Target, an Hpt domain-containing protein from Isoptericola (possibly just one domain): MTGLDPLAAVARAWQDLIDGLEGDAPAVDRFATIWLELLPRRLTSCRRALARGDGELARVRLLSLHSSAVMLGLEDLARSTARCQAALDEDDPGLETARALARDVMVDAQEAAALVSAALGQGRWSKR

Starting antibody Fv: VH: QVQLVESGAEVKKPGSSVKVSCKASGGTESSDGTSWVRQAPGRGLEWMGRFFQKIGLGNYAQNFPGRVTITADKSTSTVYMELRSLTSDDTAVYYCARTERYLAFDVWGQGTMVTVSS VL: AIRMTQSPSTLSASVGDRVTITCRASQTVHFFLAWYQQKPGKAPKLLIYDFDLRASGVPSRFSGSGSGTEFTLTISSLQPDDFATYYCQQNIFFLTYTFGQGTRLEIK

Structure prediction before any mutation:
Amino acid sequence: MTGLDPLAAVARAWQDLIDGLEGDAPAVDRFATIWLELLPRRLTSCRRALARGDGELARVRLLSLHSSAVMLGLEDLARSTARCQAALDEDDPGLETARALARDVMVDAQEAAALVSAALGQGRWSKR
Amino acid sequence: QVQLVESGAEVKKPGSSVKVSCKASGGTESSDGTSWVRQAPGRGLEWMGRFFQKIGLGNYAQNFPGRVTITADKSTSTVYMELRSLTSDDTAVYYCARTERYLAFDVWGQGTMVTVSS
Amino acid sequence: AIRMTQSPSTLSASVGDRVTITCRASQTVHFFLAWYQQKPGKAPKLLIYDFDLRASGVPSRFSGSGSGTEFTLTISSLQPDDFATYYCQQNIFFLTYTFGQGTRLEIK
């Protein structure tokens, strides 16, 4: 038995959110829709903060991305944001390591957006 | 440094299908999606779809309803685009492209000319 | 679907000229706008990503500007190598990817 279907992981996480909101599935749909809408600004802010060396802002943006990825069942994005956060906690060469790991965050975020969009029934998606 | 190498030019009859391959040099399995973009002679660029190999999902442009399938073979680091029910309007160069360093297509295949004629 | 409209469709200019190309999106693409250069028989080449950041190896005479729905590519002093077709593209997170129709920059 494997739980390696990314859409199934998202569906389970969203069902857990629905259960925690006493069955309010529309609220979870609204949360996911807003998350998808805000994602480009959050990623851009994170990348630019890392580029200019603003570790404090980068940490805030990564925490936001990480927390929401966990809630939505976006396992790869949760992992890559956590690695990037851990790199920022290191004294030297923490910032340069975080910049390198940010590429993984950007890649995982693209895939996460595709998963969320598919789970919301947006666009034309198919498995292969 | 990833390079994308596409399969050779093809001449097809209307009503048939074509399957173009795109192999990543270096054998790397990227988590990045591979997109297909086409360009008719003298015309602009047209995005056809993207397939995310890591998560097994593809998304397709509305201009190709049910005609395009993008698949991947992880063992060979190759992505395929199949276009069905060809017409002369499908005569074009077909590119594969990826986002590697930026959130934009920074790596492109060399292009595959597909000519559809009777 | 997000439509991308470029202007002008064709632009004639001389070496040394300052040229601008405009791209308009039918709805906001935030900062996720790219510019590509394409020469005949070749694949497109990325010039600008995130609307105003130059890709590695792109000369500083190329610059991007704008926000939201309206974006501009500027070449500050046109060189012989710059005669090509230019495309803008929205790349906002996987809903659709859309190119402008292109701007052909010709030698006057």

The site combined a helical face, including Pro40, Arg47 and the stretch from Met106 to Ser117, with the target's tail, Arg124 to Arg128. Binder residues below are labelled heavy or light and numbered sequentially along each chain; unlabelled residues are the target's. Nothing was measured in a lab: all structures and outcomes were computed predictions. Each mutant was built on and compared with the reference, the best design up to that point.

The first mutant, heavy Leu103Thr, changed a CDR-H3 residue lying against Met106 and Gln110. It scored level with the reference. Threonine kept Met106 and lost Gln110, so a shorter side chain seemed tolerable here.

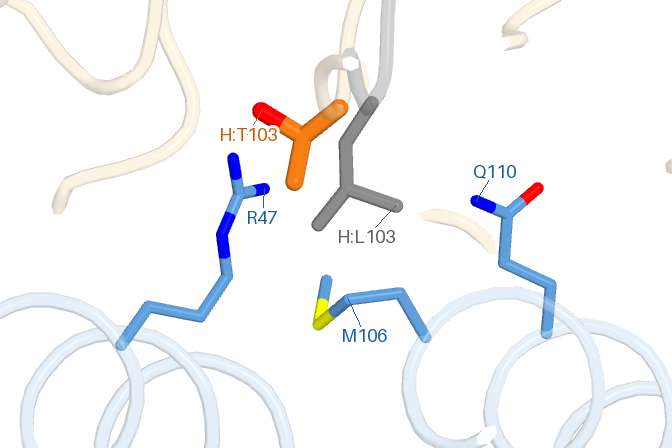
Heavy Leu103Thr near Met106 and Gln110, with the old side chain gray, the new one orange and target residues blue. Only one of the repeated predictions is pictured each time, with dashes for its possible hydrogen bonds; the description keeps to bonds found in a majority of the models.

Light Phe31Trp enlarged a CDR-L1 ring that rested on Thr44. The score hardly moved. Tryptophan left Thr44 and only grazed Arg41, so the extra bulk found little use.

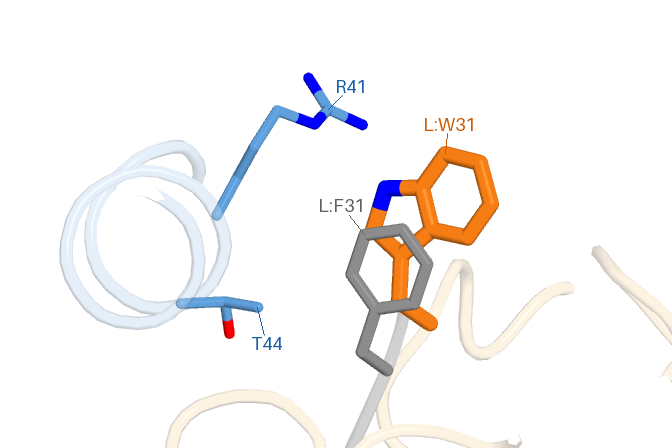
Light Phe31Trp with Arg41 and Thr44.

Heavy Ser31Tyr replaced a CDR-H1 serine at the fringe of Val107, Asp108 and Glu111. This too scored on a par with the reference. Tyrosine packed against Val107, but heavy Gly56 lost its backbone hydrogen bond to Arg128, perhaps cancelling any gain.

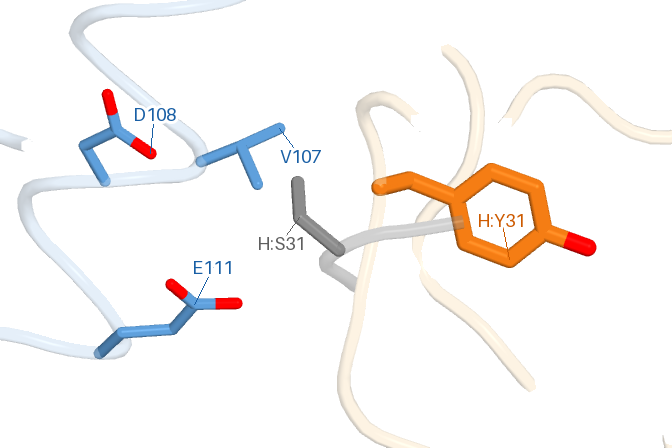
Heavy Ser31Tyr with Val107, Asp108 and Glu111.

In CDR-L3, light Phe94Met removed a ring touching Gln110. It made no real difference. Methionine found no lasting partner, and contacts elsewhere were both gained and lost.

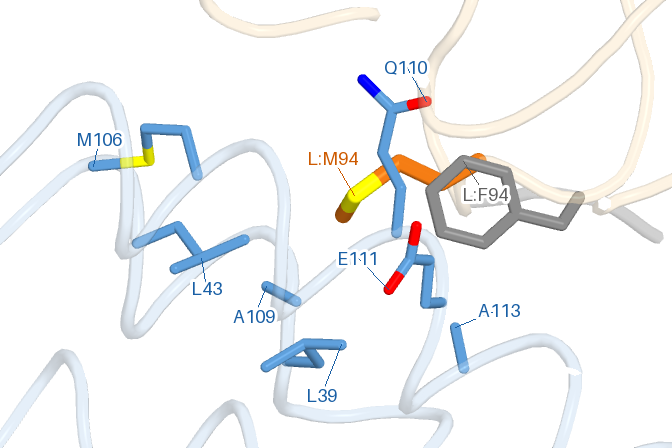
Light Phe94Met with Leu43, Met106, Gln110 and their neighbours.

Light His30Arg altered a CDR-L1 residue that brushed Glu37, Pro40 and Arg41. The mutant scored far below the reference. It could not be placed reliably on the target, so any explanation is tentative, but a long cation may have been repelled by Arg41.

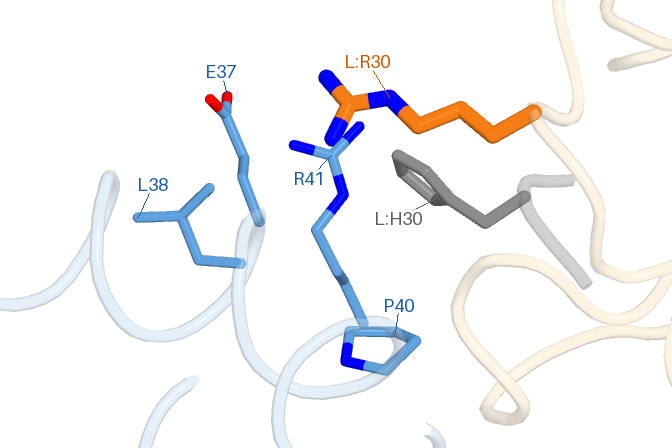
Light His30Arg with Glu37, Pro40 and Arg41.

Heavy Phe51Ala trimmed a CDR-H2 ring that lay on Arg128. The score held steady. Alanine made no consistent contact, suggesting that this packing was dispensable.

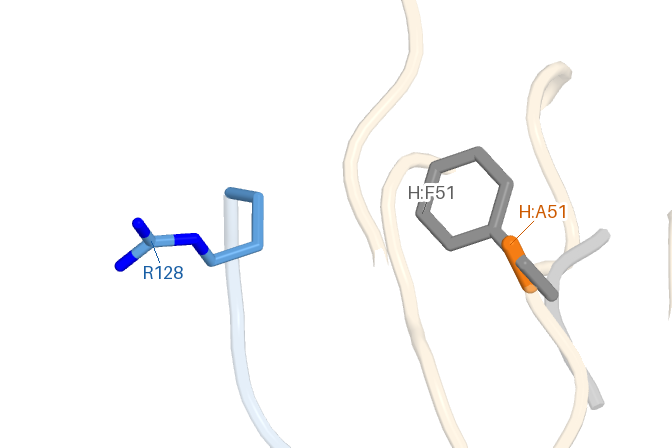
Heavy Phe51Ala with Arg128.

Heavy Ser31Lys returned to the serine skirting Val107, Asp108 and Glu111. It scored above the reference and replaced it. Lysine packed on Val107, as tyrosine had, so the difference may have been its positive charge near acidic residues. It formed no salt bridge yet, however, and heavy Lys54 lost its bridge to Asp108, so the contacts alone did not explain the gain.

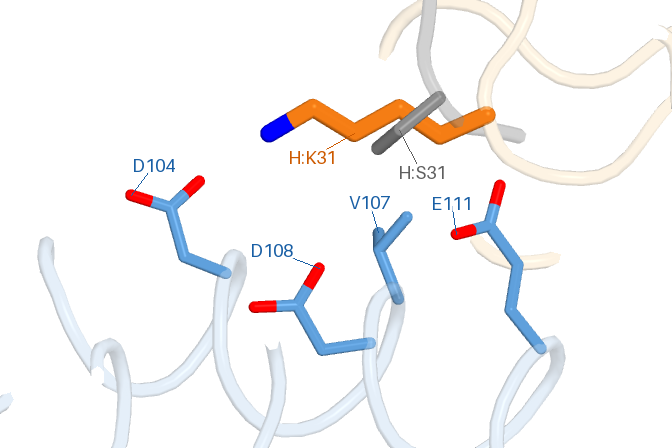
Heavy Ser31Lys with Asp104, Val107, Asp108 and Glu111.

Light Asp50Arg reversed the charge of a CDR-L2 residue salt-bridged to Arg47. The result fell far below the reference. No dependable binding arrangement emerged, probably because an attraction had become a repulsion between arginines.

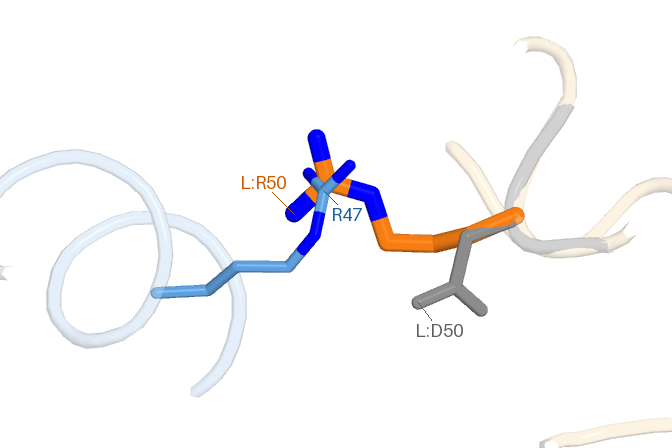
Light Asp50Arg with Arg47, the mutant laid onto the earlier design's pose.

Light Phe32Leu changed a CDR-L1 residue sitting on Pro40. The two designs scored alike. Leucine also covered Pro40, which apparently needed a hydrophobic partner more than an aromatic one.

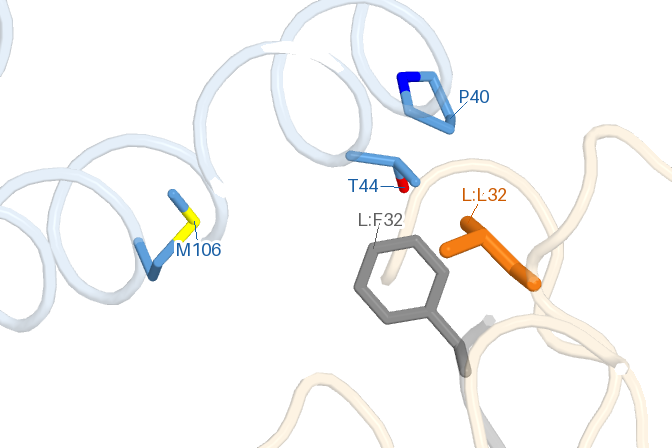
Light Phe32Leu with Pro40, Thr44 and Met106.

Heavy Gly58Thr added a side chain where the CDR-H2 backbone hydrogen-bonded to that of Ser126. Scoring above the reference, it was carried forward alongside heavy Lys31. The bond persisted, and heavy Tyr60 added another between backbones, to Arg124. Heavy Arg50 also regained a hydrogen bond to Gln110, and heavy Arg101 bridged to Asp104. Replacing flexible glycine plausibly steadied the strand pairing with the target's tail.

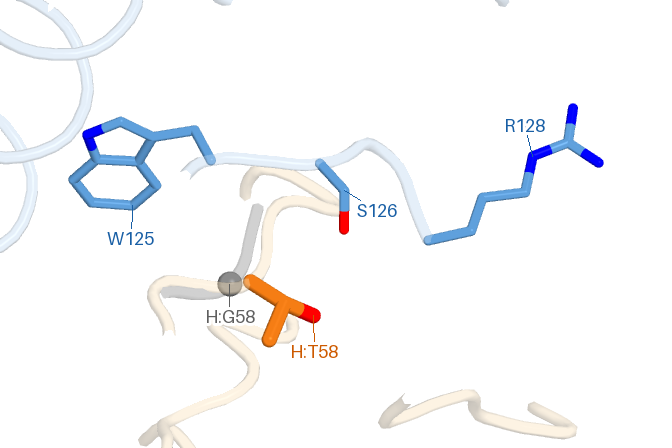
Heavy Gly58Thr with Trp125, Ser126 and Arg128.

Heavy Arg101Gly removed the CDR-H3 side chain that lay along Arg103 and bridged to Asp104. It scored below the reference. Glycine scarcely reached Arg103 or Val107, and light Asp50 lost a salt bridge it had by then formed with Arg103. The arginine seemed to support a small network of charge pairs.

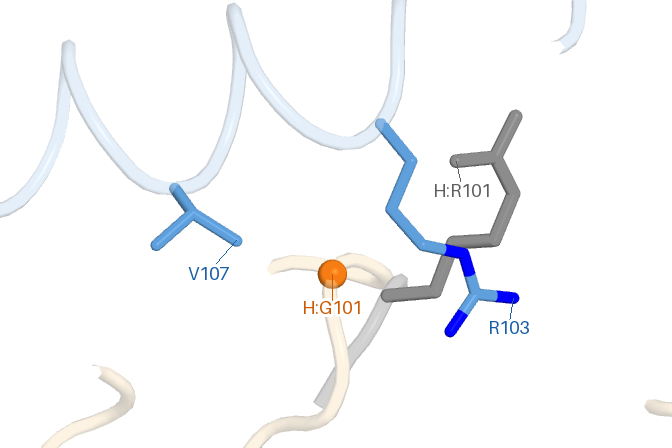
Heavy Arg101Gly with Arg103 and Val107, the old binder laid onto the new pose.

Heavy Thr58Leu revisited the position paired with Ser126. Its score matched the reference closely, and threonine stayed. Leucine kept the backbone bond and added packing on Arg128, while nearby contacts with Glu111 and Lys127 lapsed. Having a side chain in place of glycine evidently mattered more than threonine's hydroxyl or branching.

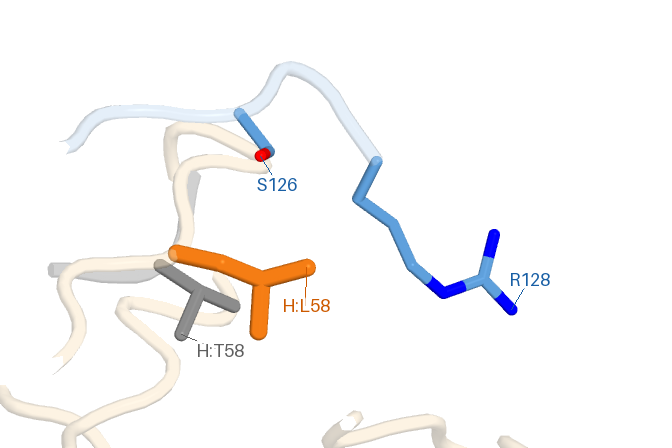
Heavy Thr58Leu with Ser126 and Arg128.

Light Phe51Pro changed a CDR-L2 residue in glancing contact with Arg47. This one came in below the reference. Proline had no stable contact, and the salt bridges from light Asp50 to Arg103 and heavy Arg101 to Asp104 both vanished. Its constrained backbone may have distorted the loop carrying light Asp50.

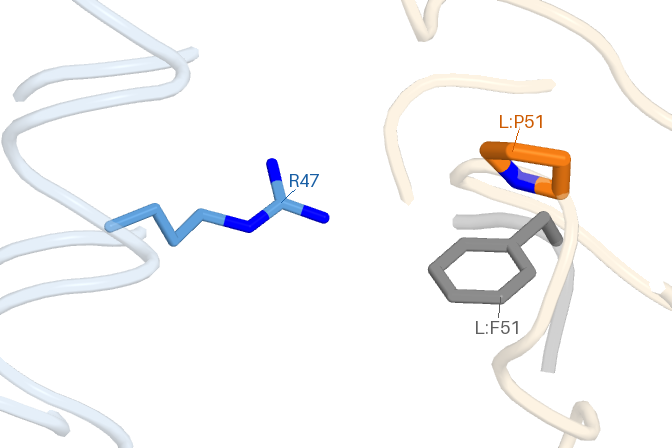
Light Phe51Pro with Arg47.

Heavy Lys54His replaced a CDR-H2 lysine that bridged to Asp76 and leaned on Glu111. The mutant scored above the reference and took its place. Histidine both packed against and hydrogen-bonded to Glu111, while heavy Lys31 took over the Asp76 bridge and also reached Glu111. Two lysines may have been competing for one acidic patch, which lysine and histidine could share.

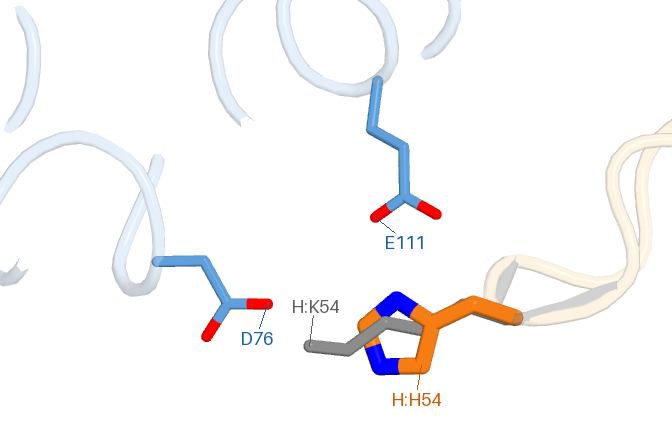
Heavy Lys54His with Asp76 and Glu111.

Light Phe31Tyr added a hydroxyl to a ring that now touched Thr44, Arg47 and Met106. It scored far below the reference. Tyrosine kept Thr44 but traded the other two for Arg48, and heavy Arg101 lost both Arg103 and Asp104. The hydroxyl may have fitted poorly near Met106. Tryptophan had been tolerated, but in the starting design, before the ring sat so snugly.

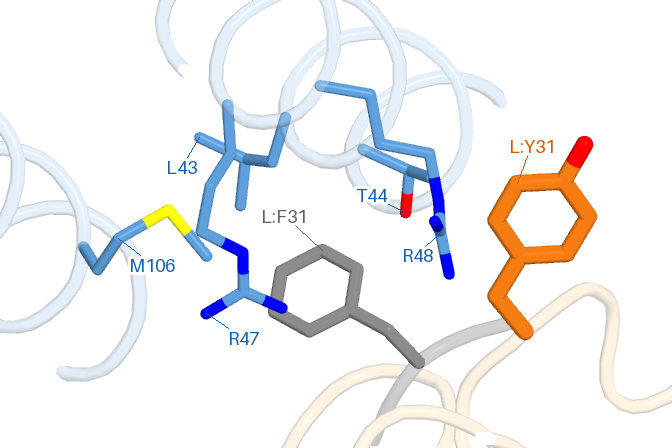
Light Phe31Tyr with Thr44, Arg47, Arg48 and Met106.

Heavy Leu57Glu put a charge on a CDR-H2 residue nestled against Trp125 and Lys127. The score dropped below the reference. Glutamate touched Ala118 instead of pairing with Lys127; heavy Phe52 also lost Trp125, and heavy Gly56 its bond to Arg128. Hydrophobic packing had probably helped hold the tail in place.

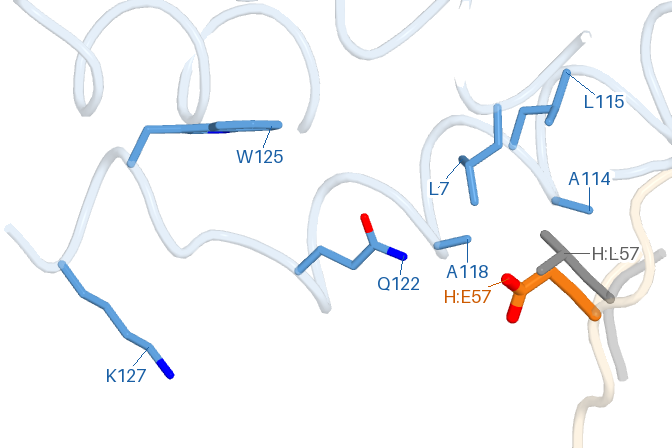
Heavy Leu57Glu with Ala118, Trp125 and Lys127.

Heavy Leu103Asn changed the leucine that by now contacted Met106, Val107 and Gln110. It finished below the reference. Asparagine only skimmed Met106 and Gln110, and heavy Arg101 again lost its partners. A polar amide likely suited this greasy patch poorly, whereas threonine, tested in an earlier background, had a methyl group and retained Met106.

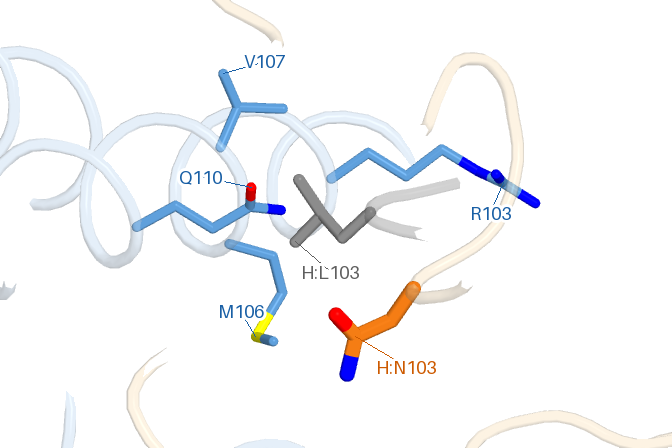
Heavy Leu103Asn with Arg103, Met106, Val107 and Gln110.

The best design carried heavy Ser31Lys/Lys54His/Gly58Thr and an unchanged light chain. It scored far above the start, with a confidently predicted interface: VH: QVQLVESGAEVKKPGSSVKVSCKASGGTESKDGTSWVRQAPGRGLEWMGRFFQHIGLTNYAQNFPGRVTITADKSTSTVYMELRSLTSDDTAVYYCARTERYLAFDVWGQGTMVTVSS VL: AIRMTQSPSTLSASVGDRVTITCRASQTVHFFLAWYQQKPGKAPKLLIYDFDLRASGVPSRFSGSGSGTEFTLTISSLQPDDFATYYCQQNIFFLTYTFGQGTRLEIK

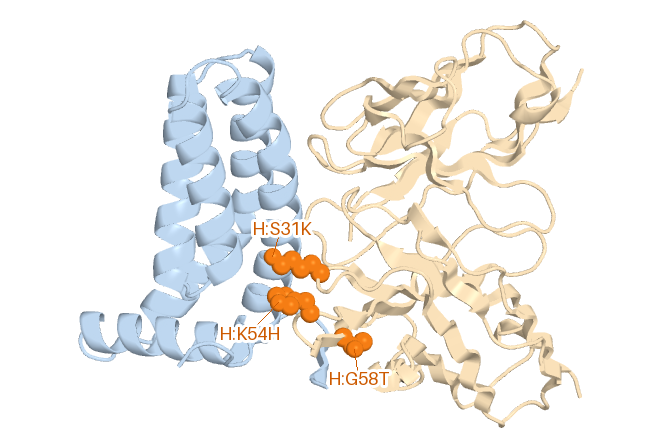
The final complex, target pale blue and binder pale orange, with side chains that differ from the start as orange spheres.

Against this target, the predictions favored a CDR-H2 that paired its backbone with the Arg124 to Arg128 tail. That meant threonine or leucine rather than glycine at heavy 58, and hydrophobic leucine at heavy 57 against Trp125. The acidic patch of Asp76, Asp108 and Glu111 was best served by lysine at heavy 31 and histidine at heavy 54.

On the helices, the predictions preferred heavy Arg101 opposite Asp104, and an acidic light 50 near Arg47 and Arg103. They also favored nonpolar cover for Met106 from heavy Leu103 and light Phe31, and a hydrophobic light 32 over Pro40. Heavy 51 and light 94 tolerated the substitutions tried early on.

The changes predicted to hurt most were arginine at light 30 or 50, facing the target's own arginines, and tyrosine at light 31. Also best avoided were proline at light 51, glycine at heavy 101, glutamate at heavy 57 and asparagine at heavy 103.